Target, a DUF4440 domain-containing protein from Actinomycetes: MSEPEARAEVERQHRVLEGWLSGSLPRTAFGEFADAHEPEFTLVGADGVVLGREELLAAVERGYGAAPDLRIAVSEVRLVAEAGPVLVVTFLERHEGAGGRARRATAVLVRAPGGGLRWRHLQETWVAGQRWNTA

Starting binder, a nanobody: QVQLQESGGGLVQAGGSLRLSCAASGSGFRLLAGGWYRQAPGKQREFVAISIIELFSPAGSVKGRFTISRDNAKNTVYLQMNSLEPEDTAVYYCNVYHRDKDYWGQGTQVTVSA

Here is the predicted structure of the unmutated complex.
Amino acid sequence: MSEPEARAEVERQHRVLEGWLSGSLPRTAFGEFADAHEPEFTLVGADGVVLGREELLAAVERGYGAAPDLRIAVSEVRLVAEAGPVLVVTFLERHEGAGGRARRATAVLVRAPGGGLRWRHLQETWVAGQRWNTA
Amino acid sequence: QVQLQESGGGLVQAGGSLRLSCAASGSGFRLLAGGWYRQAPGKQREFVAISIIELFSPAGSVKGRFTISRDNAKNTVYLQMNSLEPEDTAVYYCNVYHRDKDYWGQGTQVTVSA
């Protein structure tokens, strides 16, 4: 029941990110990406870089239109745990047009009081061979 | 305050390869957004490639020939240039974005002879 909702949010967030980085969304749409993140949001990137919400948003905002050919495909979305308002989901994220890289991700989503799911934490791992075997 | 040091330029024959490096340093600095631009004589500076967090995007004109990468432990961004053409001759500039400011390197000359 909650898995389709989690899938929809994972897909929505990556569609917005794709549109932002490719430049297909207007600059006024940044809030669609930014406002989905909890104040305490943290990201552990596939290379082990740890950043908070403000660092993530500053870097993503700077990247508007930087990858015109970028396509982001999300698949294999699975709800692996749910406790009260907290959902833990995993998924596969594949980037095309930007080096063709893929990563496996685990996200902690939280239900907002007004509805919808917000991002509390994201951790990514390169799919085997993506970083070290193809460079 | 961020300081940038480019290296790896030089003279190469058409069809050859070069790897540019841009090492960034500064107190409390982490390289999250960096890239490469180039300027040929008499032309405007043009975008070549950018790295935003873990996104790596070459410009369309060099797609398939140039690859941008990053070593976070060294705060260094790289540009691997393959299948070089005389039209790639330019001064290549490193750019790093940090705390609402863009920082620029002094440039490194790349010359591709026929």

The site combines a helical face around target Glu55 to Gly63, neighbouring strands bearing Val49, Leu51 and Trp126, and a loop from Ala66 to Leu70. The nanobody meets it with all three CDR loops and some framework. Numbering is sequential along each chain and follows no antibody scheme.

All structures and effects on binding are computed, not measured. Each trial mutates the reference, the best binder so far, which is initially the starting design.

## Trial 1: position 32

What does asparagine in place of Leu32, in CDR1, do?

Result: A predicted loss. Leucine rests against target Leu51 and Glu55, whereas the mutant has no reliable pose. A small polar amide probably covers this patch less well.

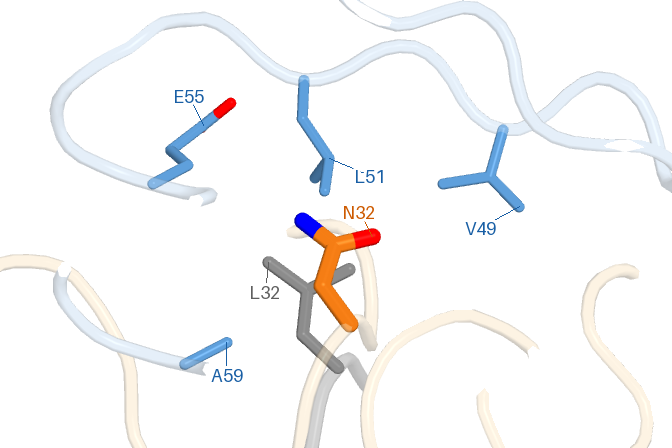
Asparagine in place of Leu32 near target Leu51 and Glu55, with the old side chain gray, the new one orange and target residues blue. Only one of the repeated predictions is pictured each time, with dashes for its possible hydrogen bonds; the text follows the consensus of the predictions, so the two can differ.

## Trial 2: position 32 again

How does arginine in place of Leu32 fare?

Result: It is predicted to be strongly deleterious, and its placement is uncertain. Although target Glu55 could offer a salt bridge, both substitutions suggest that nonpolar contact with target Leu51 matters more.

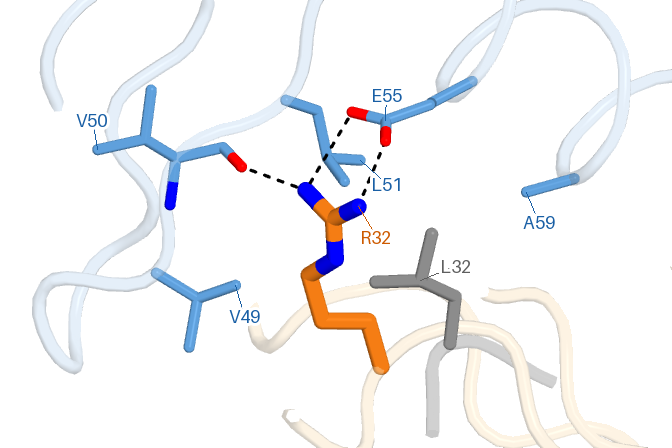
Arginine in place of Leu32, with target Leu51 and Glu55.

## Trial 3: positions 30 and 54

What follows from lysine in place of Arg30 and aspartate in place of Glu54?

Result: A predicted gain, and both enter the reference. In CDR1, lysine keeps arginine's salt bridge to target Glu55 and hydrogen bond to the target Val50 backbone. In CDR2, aspartate still touches target Trp126 and bonds to the Ala46 backbone, but gives up a backbone bond to Asp47 and some packing. The shorter acid may ease repulsion from target Asp47 and Glu124, though both remain close and neither mutation is tested alone.

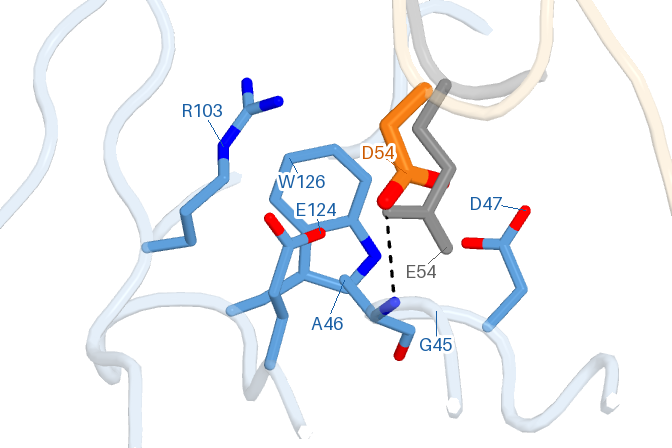
Aspartate in place of Glu54, with target Ala46, Asp47, Glu124 and Trp126.

## Trial 4: position 56

What is the effect of glutamate in place of Phe56, in CDR2?

Result: It is predicted to destabilize the complex. The ring lies against target Arg101, but glutamate forms no salt bridge there and only grazes target Ala98. Lost nonpolar contact is a plausible cause.

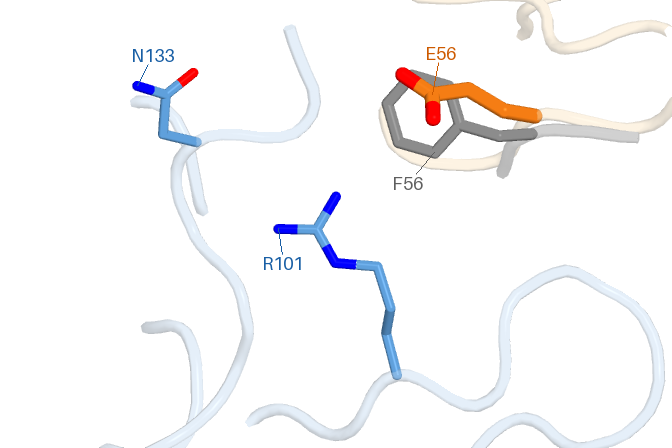
Glutamate in place of Phe56, with target Arg101 and Asn133.

## Trial 5: CDR2 and CDR3

What happens with tyrosine in place of Leu55, methionine in place of Phe56, tyrosine in place of Asn95 and valine in place of Tyr97?

Result: The set brings a predicted loss. In the reference, Leu55 touches target Leu21 and Leu70, Phe56 touches target Arg101, and Asn95 and Tyr97 both engage target Arg62. The mutant cannot be placed with confidence, and no single mutation can be blamed.

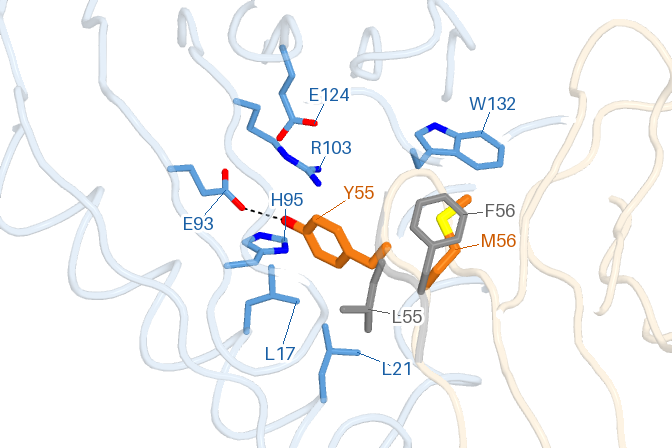
Tyrosine in place of Leu55 and methionine in place of Phe56, with target Leu21, His95 and Trp132.

## Trial 6: position 50

What does phenylalanine in place of Ile50, in CDR2, bring?

Result: A large predicted loss. Isoleucine sits against target Ala66, and the mutant yields no dependable pose. The space may suit a compact, branched side chain better than a rigid ring.

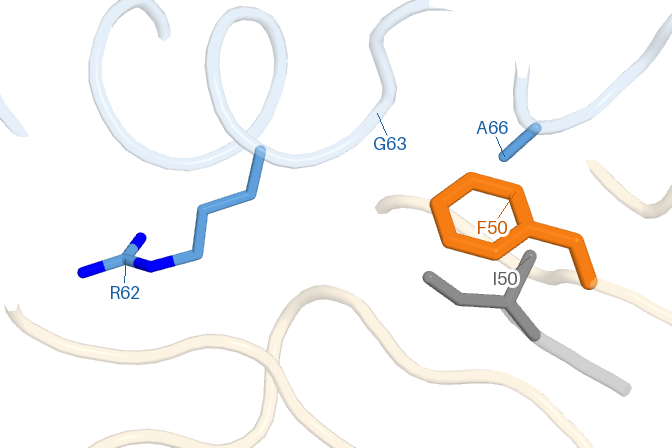
Phenylalanine in place of Ile50, with target Arg62, Gly63 and Ala66.

## Trial 7: position 55

How does valine in place of Leu55 compare?

Result: It is predicted to be beneficial and joins the reference. Valine keeps the contacts with target Leu21 and Leu70 and adds target His95, although binder Ser57 loses its hydrogen bond to the target Ala66 backbone. The smaller side chain seems to fit this hydrophobic spot better.

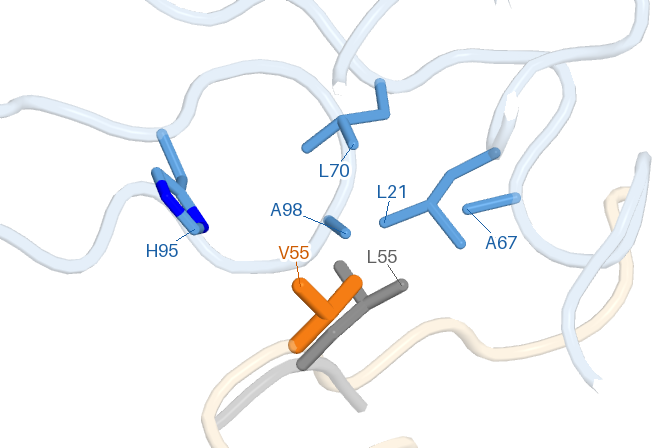
Valine in place of Leu55, with target Leu21, Leu70 and His95.

## Trial 8: CDR1 and CDR2

What comes of arginine in place of Leu32, phenylalanine in place of Ile52, leucine in place of Asp54 and phenylalanine in place of Ser57?

Result: They are predicted to destabilize the complex greatly, and no trustworthy pose emerges. Ile52 normally meets target Ala59 and Gly63, and Ser57 meets target Ala67, where rings might be crowded. Leucine also lacks Asp54's hydrogen-bonding carboxylate. However, Arg32 alone gives a large predicted loss, so the others cannot be judged.

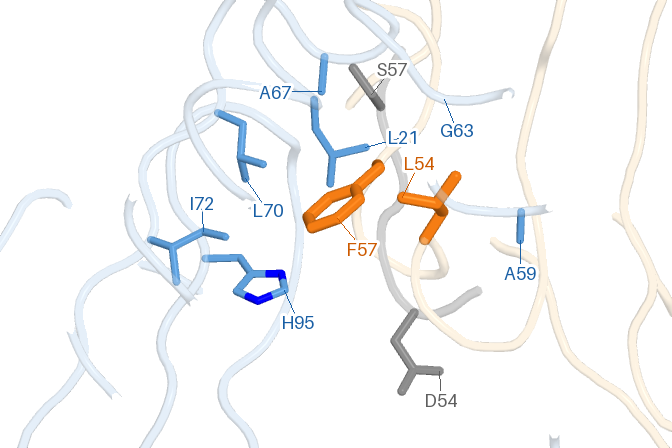
Leucine in place of Asp54 and phenylalanine in place of Ser57, with target Leu21, Ala67 and Leu70.

## Trial 9: all three CDRs

What about valine in place of Ala33, asparagine in place of Ser57 and phenylalanine in place of Tyr97?

Result: Together they are predicted to stabilize the complex, and all are carried forward. Valine reaches target Ala59, where alanine has no lasting contact. Asparagine stays against target Ala67 and restores the bond to the Ala66 backbone. Phenylalanine covers target Ala58 and Arg62 as tyrosine does, while binder Asn72 leaves target Val49. Either new contact could contribute.

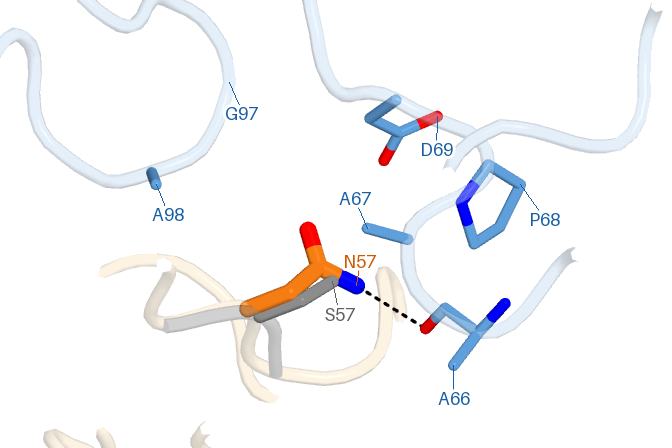
Asparagine in place of Ser57, with target Ala66, Ala67 and Pro68.

## Trial 10: positions 53, 56 and 102

How does the binder respond to threonine in place of Ile53, tryptophan in place of Phe56 and threonine in place of Asp102?

Result: With a large predicted loss. In the reference, Ile53 touches target Ala59, Phe56 now lies against target Trp126 and Trp132, and Asp102 pairs with target Arg62. Added polarity, added bulk or the missing charge could each matter, but the mutant's pose is too uncertain to tell.

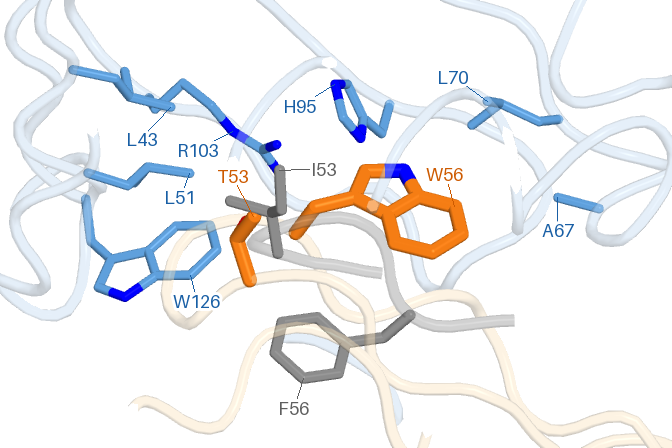
Threonine in place of Ile53 and tryptophan in place of Phe56, overlaid on the reference pose with target Leu51, Arg103 and Trp126.

## Trial 11: positions 32, 50, 54 and 56

What follows from asparagine in place of Leu32, methionine in place of Ile50, histidine in place of Asp54 and valine in place of Phe56?

Result: The combination is predicted to be strongly deleterious. The binder shifts: Asn32 keeps target Leu51 but loses Glu55, Met50 leaves target Ala66, and Val56 retains only target Trp132. His54 bonds to target Glu124 but gives up target Ala46, Arg103 and Trp126, and binder Asn57 loses its hydrogen bond. The new contacts apparently do not compensate.

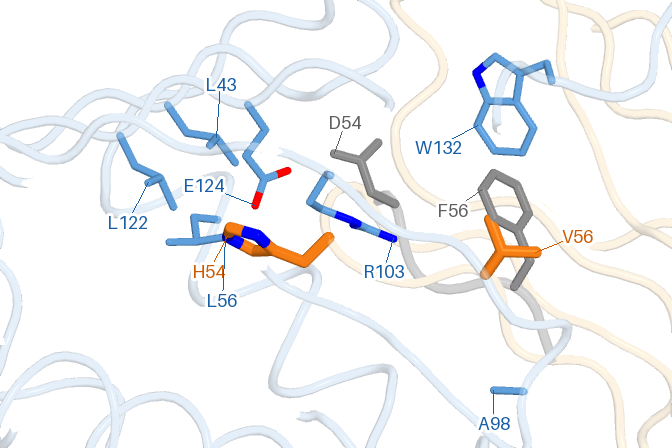
Histidine in place of Asp54 and valine in place of Phe56, with target Leu43, Glu124 and Trp132.

## Trial 12: position 102

What does threonine in place of Asp102, in CDR3, do alone?

Result: A predicted loss. The salt bridge to target Arg62 dwindles to a faint touch, and binder Asn95 and Asn57 lose their hydrogen bonds to target Arg62 and Ala66. The acid may hold the arginine in position for its other partners.

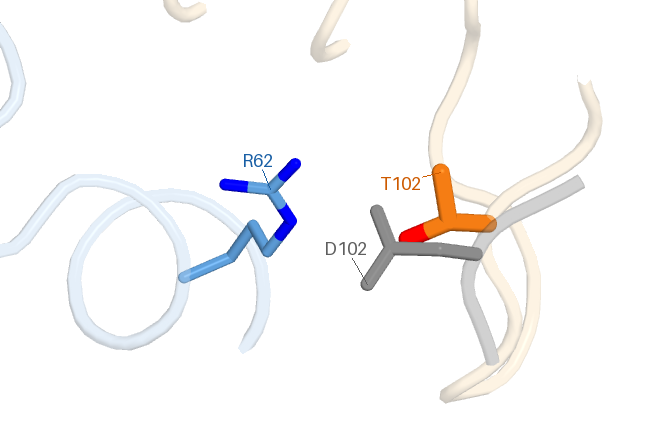
Threonine in place of Asp102, with target Arg62.

## Trial 13: position 57

How does methionine in place of Asn57 fare?

Result: It is predicted to be deleterious. Methionine keeps target Ala67 and reaches Leu70 and Gly97, but forfeits the bond to the target Ala66 backbone. A small polar group appears to suit this loop better than extra packing.

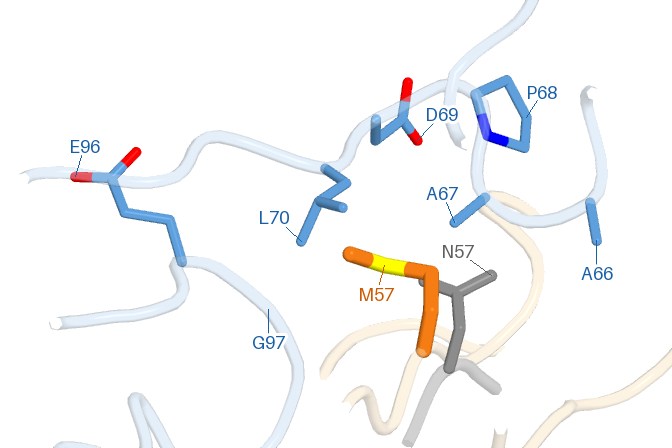
Methionine in place of Asn57, with target Ala66, Ala67, Leu70 and Gly97.

## Trial 14: CDR1 and CDR3

What happens with phenylalanine in place of Lys30, tyrosine in place of Leu32, threonine in place of Val33 and glutamine in place of Phe97?

Result: A large loss is predicted. Phe30 makes no lasting contact, forfeiting lysine's salt bridge and hydrogen bond. Tyr32 trades target Glu55 for Val49, Thr33 only brushes target Ala59, and Gln97 keeps target Arg62 but loses Ala58. A weaker hold on the helix is a likely shared cause.

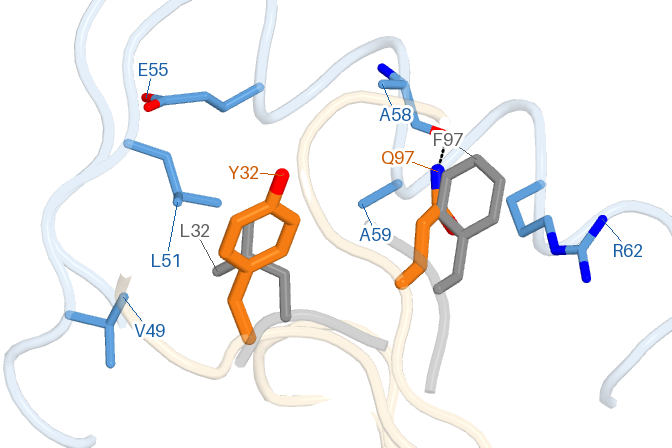
Tyrosine in place of Leu32 and glutamine in place of Phe97, with target Leu51, Glu55, Ala58 and Arg62.

## Trial 15: positions 53, 56, 58 and 98

What comes of leucine in place of Ile53, leucine in place of Phe56, tyrosine in place of Pro58 and phenylalanine in place of His98?

Result: A large predicted gain, and all four are kept. Leu53 stays on target Ala59, Leu56 trades target Trp126 for Gly99 while keeping Trp132, and Tyr58 reaches target Ala98, which proline does not. Position 98 of the binder makes no steady contact either way. Binder Asp54 exchanges its bond to target Ala46 for a backbone bond to Arg101 and a salt bridge with Arg103, and framework Arg70 meets target Trp132. The wider contact may explain the gain, but credit cannot be divided.

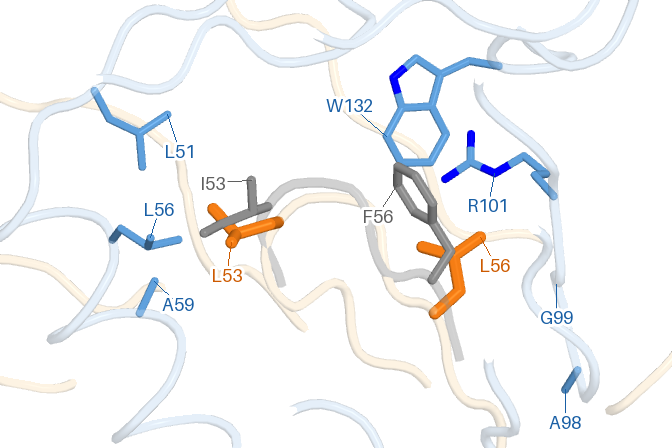
Leucine in place of both Phe56 and Ile53, with target Ala59, Gly99 and Trp132.

## What the target wants

The design from trial 15 is the best overall, with a confidently modelled interface and a large predicted gain over the start: QVQLQESGGGLVQAGGSLRLSCAASGSGFKLLVGGWYRQAPGKQREFVAISILDVLNYAGSVKGRFTISRDNAKNTVYLQMNSLEPEDTAVYYCNVFFRDKDYWGQGTQVTVSA

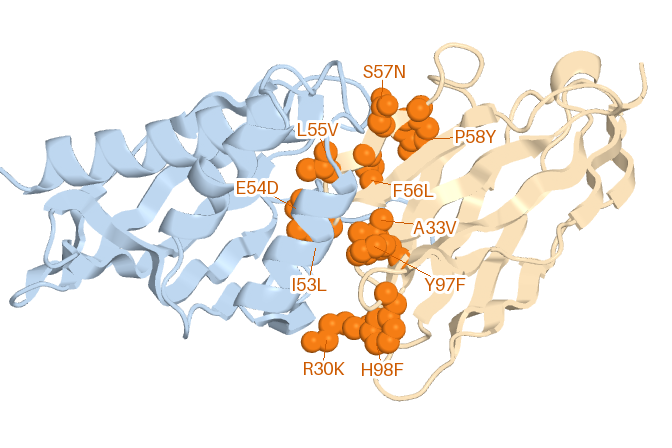
The final complex, with the target pale blue, the binder pale orange and side chains that differ from the start as orange spheres.

The predictions favor aliphatic side chains against the target's nonpolar surfaces: Leu32 on target Leu51, Ile50 on target Ala66, and Val55 on target Leu21 and Leu70. They also favor Asp102 opposite target Arg62, where Asn95 and Phe97 join it, and a small polar residue such as Asn57 at the target Ala66 backbone.

Support is less direct for Lys30 pairing with target Glu55, Asp54 with target Arg103, Val33 and Leu53 covering target Ala59, and Leu56 and Tyr58 reaching target Trp132 and Ala98, since these arrive in groups.

The predictions argue against polar or charged residues at binder position 32, a bulky ring at 50, an acid at 56, a long nonpolar chain at 57, and removing the charge at 102.